# Shaping a minibinder against a cytidyltransferase-like protein

The target is a cytidyltransferase-like domain-containing protein from the Patescibacteria group. The site combines a helix, a neighboring strand and nearby loops, and an 82-residue minibinder meets it with its first and third helices.

Target sequence: MKTVMVFGTFDGIHEGHRAMLKEARSLGDRLIVVVAQDHIIEHIKGELPRVNLLKRFEHLQRKDYVDEVVIGDSELGVWHIVRSRKPNLIAVGHDQQALHENLLDHYGELGCRPELVLLSHYEVSKERTYPRY

Starting binder: GPDVDLSNASPEEKHEIEQQAANFVVKYRRLLEEGELDFDDEEFLRQLFYHYAILENYPDVFGESLSETLREIYERYQEAQQ

In silico complex, binder last:
């Protein structure tokens, strides 16, 4: 069983998110989506998400290509969810360079050795009301 | 209280409890909305009382939206008991 993990805010799920999640799912047998907590999003983006955590969690659970949704850690850089779930692969979005770098900085502390794979570029139009990531 | 003591729980343990509560409320709110929730189901009652005791005694474990939804389910259970 090859488990893939992906991280994100998913503050409104649009076509780009769906394509990214389907690509991540295709890399393995089971996809775990880690959804960021509201206060983490506020810290990173300077504002609360438009869609609260529970709704984002539920929306993701309804996707046929998502096998499990988990709430992200309450603190950046802790990587507890990775240590506890021990995924075989972490799919990293093209716009997640800071996450990728922090994960590499803590790689020896994960207690597992997930393969890191860069996902294809999926674009979000700034002219629409879609949430920024 | 009702056999829930988190005074020594680690942040990781509280996070897992929050995860379990989110799964519980999403499942049973859906059943409630569909008119399919069995208020006498033992598993439902066990989880409801466990998570509601946490909400009452440790209000910082759950976020606002999770707390609000759990209260809604509990209120509908109480209405069903009249």
């Amino acid at each position: 069983m090859k488990t893939v993990m992906v991280f994100g805010t998913f503050d409104g799920i649009h076509e780009g998110h769906r394509a990214m999640l389907k690509e991540a799912r295709s890399l393995g047998d089971r996809l775990i989506v880690v959804v960021a907590q509201d206060h983490i999003i506020e810290h990173i983006k300077g504002e609360l998400p438009r869609v609260n955590l529970l709704k984002r969690f539920e929306h993701l659970q309804r996707k046929d290509y998502v096998d499990e949704v988990v709430i992200g850690d309450s603190e950046l850089g802790v990587w507890h969810i990775v240590r506890s779930r021990k995924p075989n692969l972490i799919a990293v979005g093209h716009d997640q360079q800071a996450l990728h770098e922090n994960l590499l900085d803590h790689y020896g502390e994960l207690g597992c050795r997930p393969e890191l794979v860069l996902l294809s570029h999926y674009e979000v139009s700034k002219e629409r009301t879609y949430p920024r990531y | 209280g009702p056999d829930v003591d988190l005074s020594n729980a680690s942040p990781e343990e509280k996070h897992e409890i929050e995860q379990q509560a989110a799964n519980f409320v999403v499942k049973y709110r859906r059943l409630l909305e569909e008119g399919e929730l069995d208020f006498d189901d033992e598993e439902f009652l066990r989880q409801l009382f466990y998570h509601y005791a946490i909400l009452e005694n440790y209000p910082d474990v759950f976020g606002e939206s999770l707390s609000e939804t759990l209260r809604e389910i509990y209120e509908r259970y109480q209405e069903a008991q009249q």

Every structure and outcome here comes from computer prediction and assessment of the interface, not from measurement. All changes are to the binder, and each is made on the best design so far and compared with it.

## 1. A22G and L66I

A22 rests against the target's F57, while L66 grazes its L54. What follows from A22G with L66I?

Computed binding goes down. I66 reaches target I71, but G22 loses F57, and binder N23 loses its hydrogen bond to target Q61. Glycine may leave a gap and loosen the helix, though either change could be responsible.

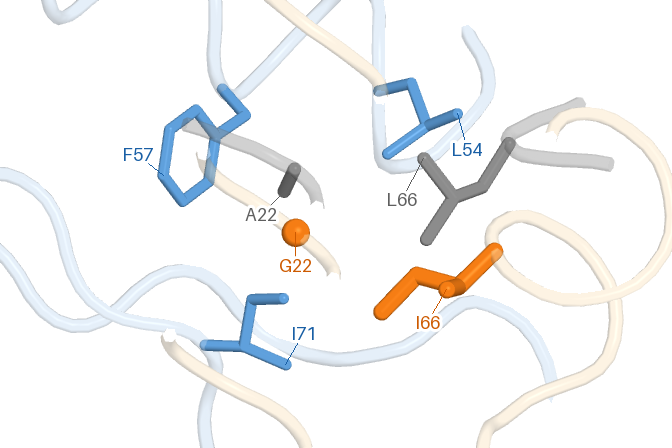
A22G and L66I near target L54, F57 and I71, with old side chains gray, new ones orange and target residues blue. Only one of the repeated predictions is pictured each time, with dashes for its possible hydrogen bonds; the description keeps to bonds found in a majority of the models.

## 2. H15Q, Q19F and V26M

H15 and Q19 hydrogen-bond to the target backbone along V69 to G72, and V26 lies against target L54, F57 and E58. How does H15Q, Q19F and V26M together fare?

The combination is predicted to weaken binding greatly, and the binder has no reliable placement. One possible cause is that phenylalanine's side chain cannot replace Q19's hydrogen bonds.

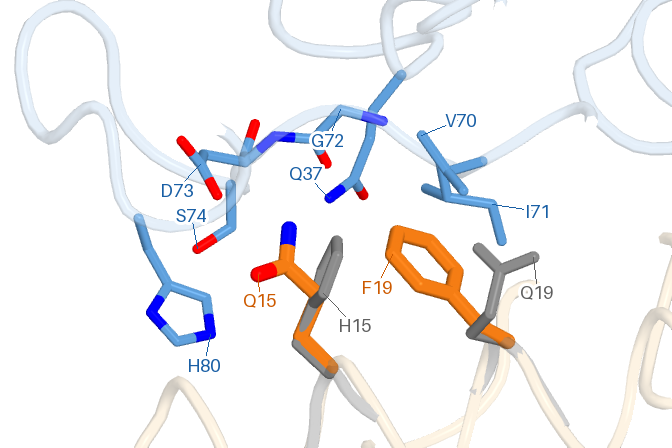
Q19F and H15Q laid onto the earlier pose, near target V70, I71 and G72.

## 3. E12D, A22G and V25F

Binder E12, A22 and V25 touch target H80, F57 and L54, respectively. What do E12D, A22G and V25F do?

Computed binding falls. D12 and G22 only skim the target, and F25 finds no lasting partner. N23 again loses target Q61, which casts suspicion on the shared A22G without isolating it.

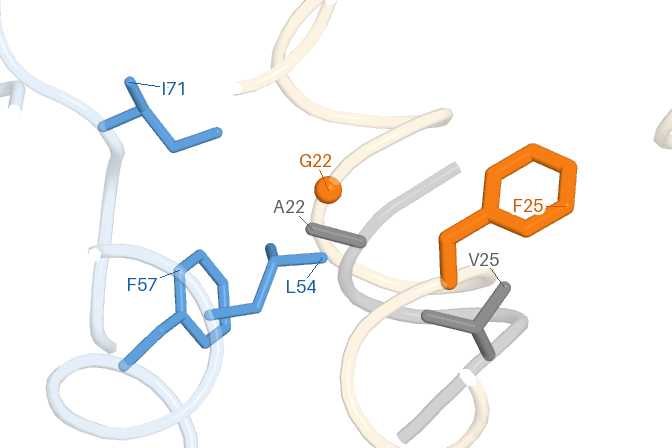
A22G and V25F near target L54, F57 and I71.

## 4. Q19R

Q19 touches target V70 and hydrogen-bonds to the backbone of V69 and I71. What happens with Q19R?

This change is predicted to weaken binding. The binder shifts, and R19 lies against target Q37, I71 and D73 without those hydrogen bonds. Arginine is probably too long to meet the strand from the original position.

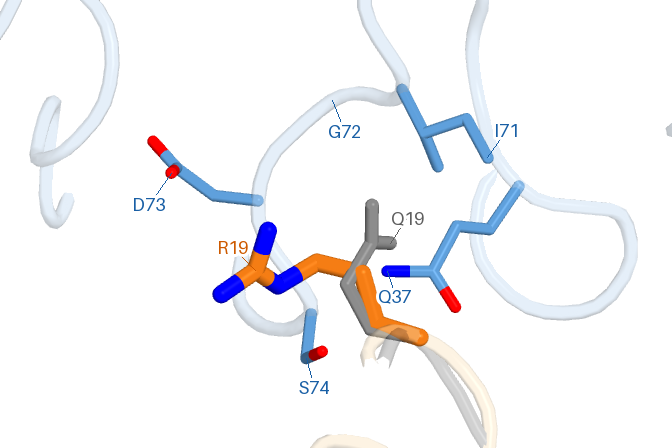
Q19R near target Q37, I71 and D73, with the old binder laid onto the new pose.

## 5. R30L

Binder R30 sits close to target R62, another positive charge. What is the effect of R30L?

Computed binding drops. L30 makes only glancing contact with target E58 and R62. The like-charge pairing is gone, so the contacts do not explain the loss; leucine may simply suit this charged patch poorly.

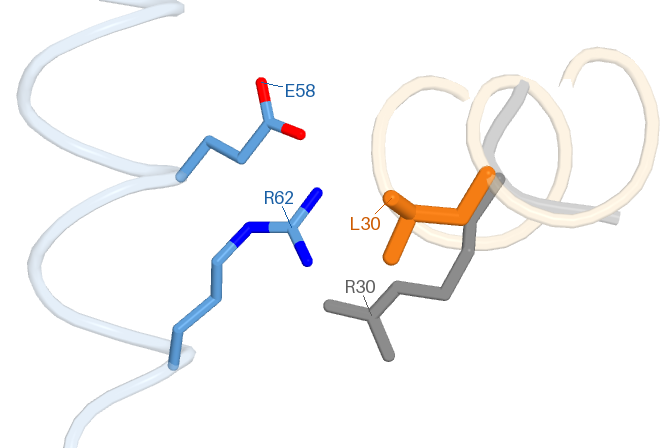
R30L beside target E58 and R62.

## 6. E18F

E18 lies against the target's I71. Where does E18F take the design?

Computed binding goes up, and F18 is carried forward. The ring touches target L53 as well as I71, and these hydrophobic side chains probably favor it over a carboxylate. Elsewhere, binder E33 forms a salt bridge with target R62.

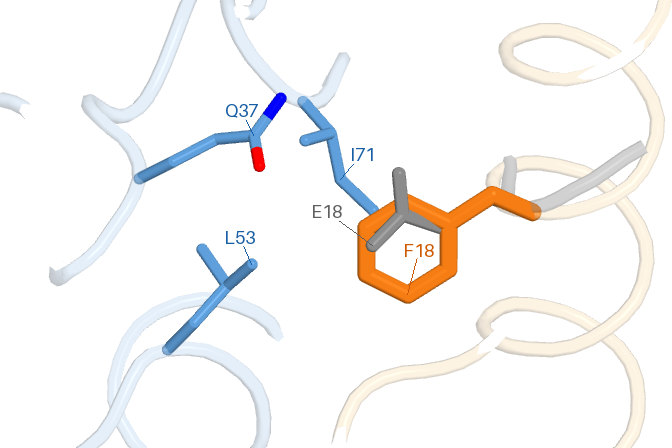
E18F among target Q37, L53 and I71.

## 7. H15L and Q19L

H15 touches target I71 and I81, Q19 touches F57 and V70, and both hydrogen-bond to the target backbone. What comes of H15L with Q19L?

Predicted binding falls steeply, with no dependable bound arrangement. Leucine side chains offer no hydrogen bonds, so the strand's backbone may be left without a partner at either position.

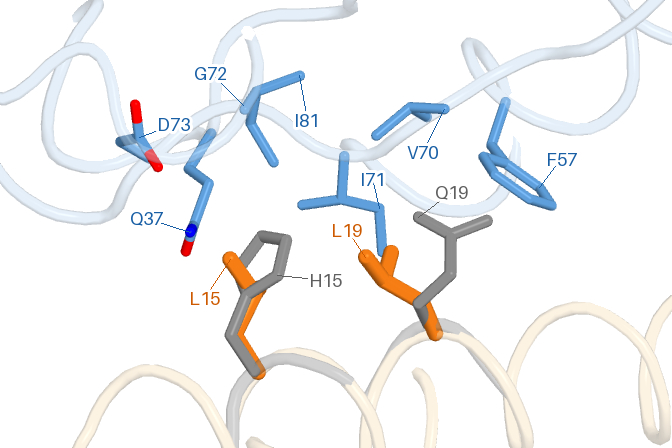
H15L and Q19L laid onto the earlier pose, near target F57, V70, I71 and I81.

## 8. G63N

G63, in a binder loop, has no consistent contact with the target. What does G63N do?

It is predicted to strengthen binding and is kept. N63 only brushes target D38 and L53, and binder E33's salt bridge disappears. These contacts hardly explain the gain, which might come from a steadier loop.

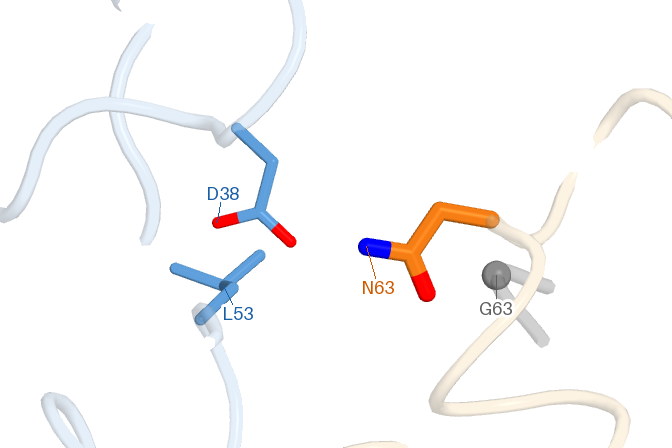
G63N near target D38 and L53.

## 9. E12P, H15V and S65Q

E12 touches target H80, H15 contacts I71 and hydrogen-bonds to its backbone, and S65 grazes N52 and L54. How do E12P, H15V and S65Q fare?

Computed binding rises, and all three stay. P12 and V15 still touch H80 and I71, while Q65 settles against N52 and L54. Glutamine's reach may help and proline may suit the start of the helix, but their shares are unknown. Histidine's hydrogen bond proves dispensable here, with binder Q19 still bonded to I71.

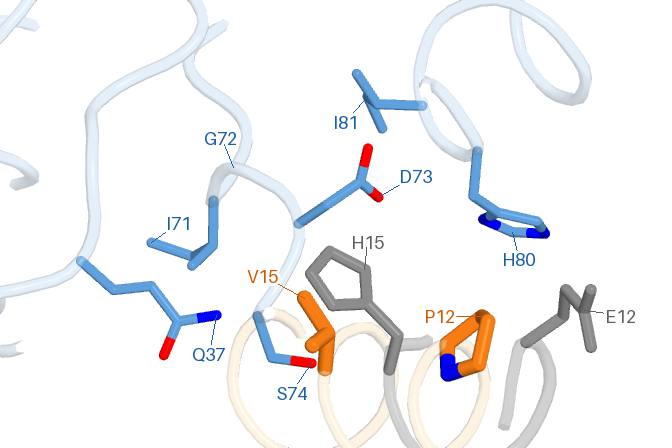
H15V and E12P near target I71, G72 and H80.

## 10. V15Y

V15 rests against target I71. What happens with V15Y?

Computed binding goes down sharply. Y15 hydrogen-bonds to I71's backbone and touches target I71, G72 and I81, while binder Q19 loses target F57. The added contacts do not account for this result. Tyrosine may be too bulky for a space that accepts valine or histidine.

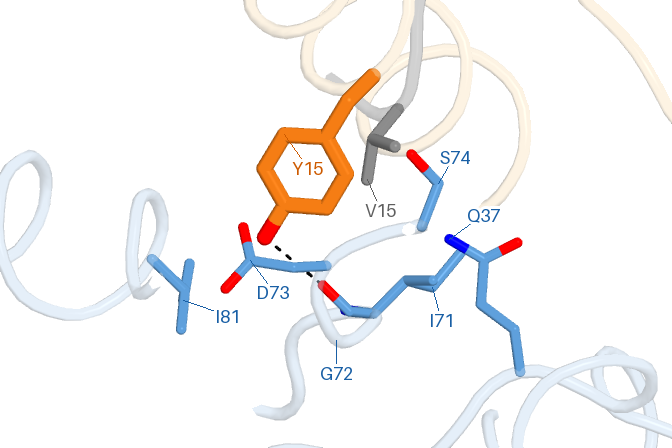
V15Y beside target I71, G72 and I81.

## 11. Q65E

Q65 lies against target N52 and L54. What is the effect of Q65E?

Computed binding holds about level, so Q65 stays. E65 keeps those contacts, hydrogen-bonds to N52 and reaches target K55. The cost of partly burying a charge may cancel what it adds.

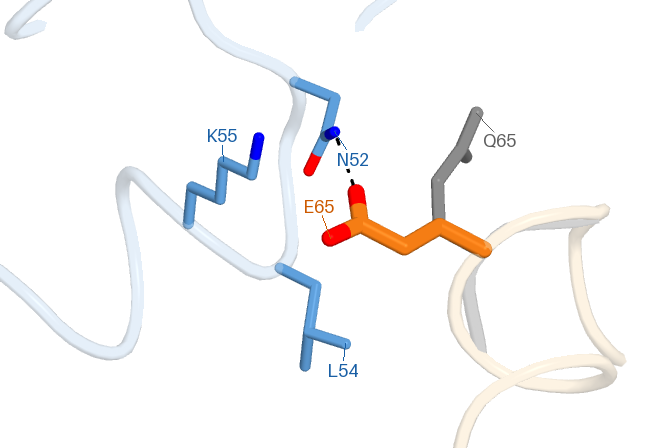
Q65E beside target N52, L54 and K55.

## 12. Q19N and Q65E

Q19 touches target F57, V70 and I71 and hydrogen-bonds to I71's backbone, while Q65 touches N52 and L54. What does Q19N with Q65E do?

The pair is predicted to strengthen binding, and both are carried forward. N19 keeps the I71 hydrogen bond. E65 bonds to the backbone of target L53 and L54, despite nearing the negative D38, and binder E16 gains a salt bridge with target R85.

Since Q65E alone made little difference, the gain points to Q19N, by itself or in concert with E65. The shorter amide may let the binder seat more snugly.

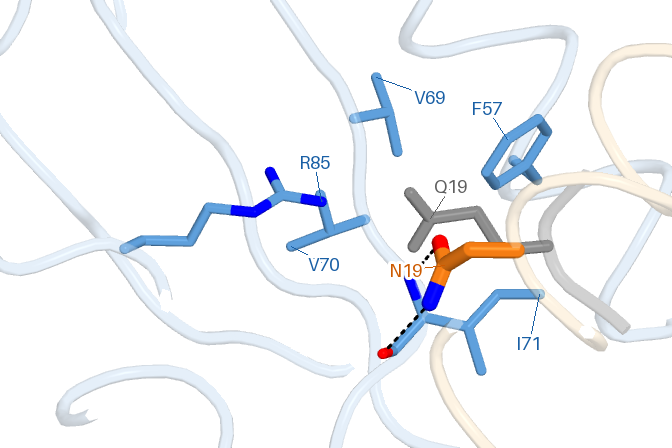
Q19N near target F57, V69, V70, I71 and R85.

## 13. V26T

V26 lies against target F57 and E58. How does V26T fare?

Predicted binding is about unchanged, and V26 stays. Similar in shape, T26 keeps those contacts, touches target L54 and hydrogen-bonds to Q61. Meanwhile, binder F18 loses target Q37 and binder E65 loses its bond to target L53, so gains and losses may balance.

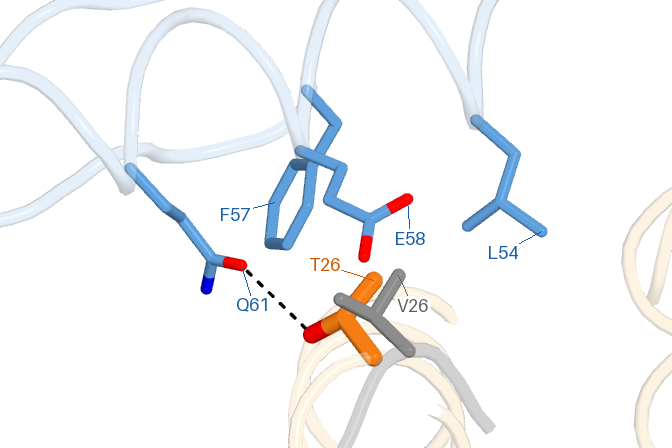
V26T among target L54, F57, E58 and Q61.

## 14. P11I, R29Q and E65Q

P11 has no regular target partner, R29 forms a salt bridge with target E58, and E65 bonds to the backbone of L53 and L54. What follows from P11I, R29Q and E65Q?

Computed binding plunges, and the design is set aside. I11 reaches target H80, but Q29 loses the salt bridge. Q65 trades the L53 bond for one to target N52, and binder F18 loses target Q37 and L53. The missing salt bridge is a plausible contributor, though no change is tested alone.

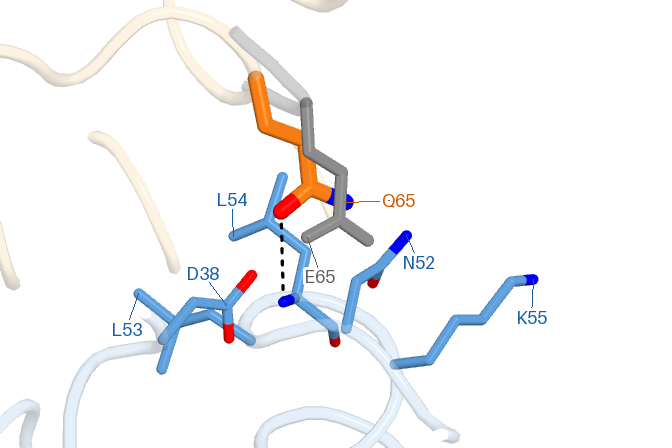
E65Q near target D38, N52, L53, L54 and K55.

## 15. P12Q, F18I and N23S

P12 touches target H80, F18 spans Q37, L53 and I71, and N23 touches F57 and hydrogen-bonds to Q61. What do P12Q, F18I and N23S do?

They are predicted to weaken binding and are not kept. Q12 retains H80, but I18 reaches only I71, and S23 scarcely meets F57 or Q61. The smaller side chains at 18 and 23 probably leave the interface underfilled.

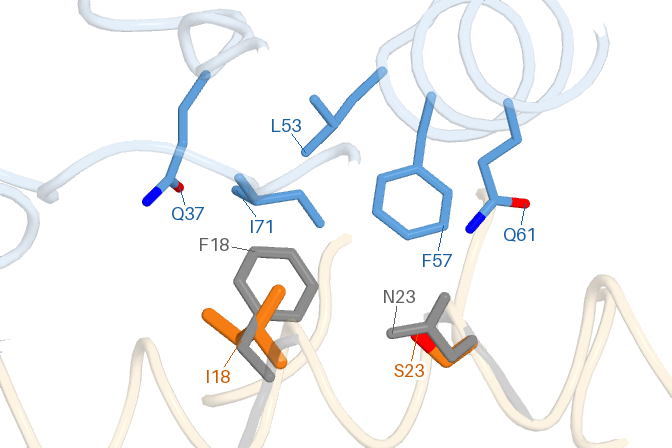
F18I and N23S near target Q37, L53, F57, Q61 and I71.

## 16. P12E, F18E and N63G

P12 touches target H80, F18 lies against Q37, L53 and I71, and N63 brushes D38 and L53. What happens when P12E, F18E and N63G restore the starting residues?

Computed binding stays about the same, so the best design so far stands. E18 keeps only I71, and G63 loses its light contacts. E12, however, hydrogen-bonds to target H80 and forms a salt bridge with R83, which may offset the reversal of two earlier gains.

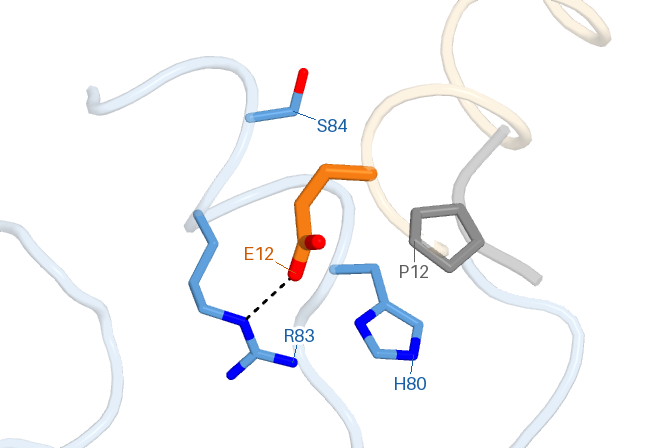
P12E beside target H80, R83 and S84.

## What this target wants

Design 12 is the best overall, carrying E12P, H15V, E18F, Q19N, G63N and S65E. Its modelled interface is confident, and its predicted binding is far stronger than the start's.

Final binder: GPDVDLSNASPPEKVEIFNQAANFVVKYRRLLEEGELDFDDEEFLRQLFYHYAILENYPDVFNEELSETLREIYERYQEAQQ

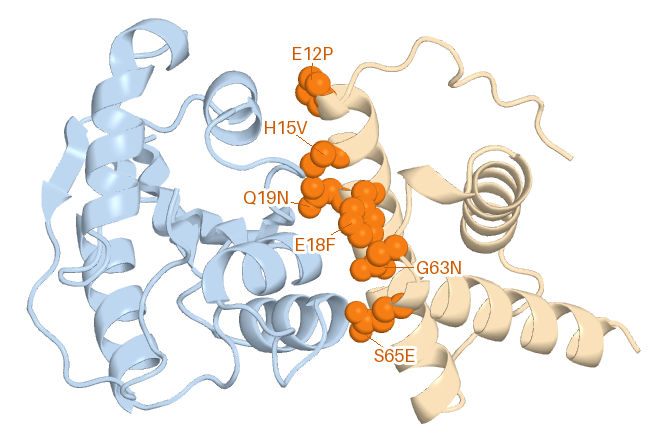
The final complex, with the target pale blue, the binder pale orange and side chains that differ from the start as orange spheres.

The predictions favor an amide at binder position 19, especially asparagine, hydrogen-bonded to the backbone of target I71. Beside it, they favor phenylalanine at 18 against target L53 and I71, and a modest side chain such as valine at 15.

Along the target helix, the favored design keeps binder A22 against F57, N23 bonded to Q61 and R29 paired with E58, though none is tested alone. Position 26 accepts valine or threonine. Glutamate or glutamine at 65 covers target N52 and L54, with asparagine favored at 63. Position 12, facing target H80, can take proline or glutamate.

The predictions argue against tyrosine at 15, arginine at 19 and leucine at 30. Hydrophobic residues at 19 and glycine at 22 also look risky, although they appear only alongside other changes.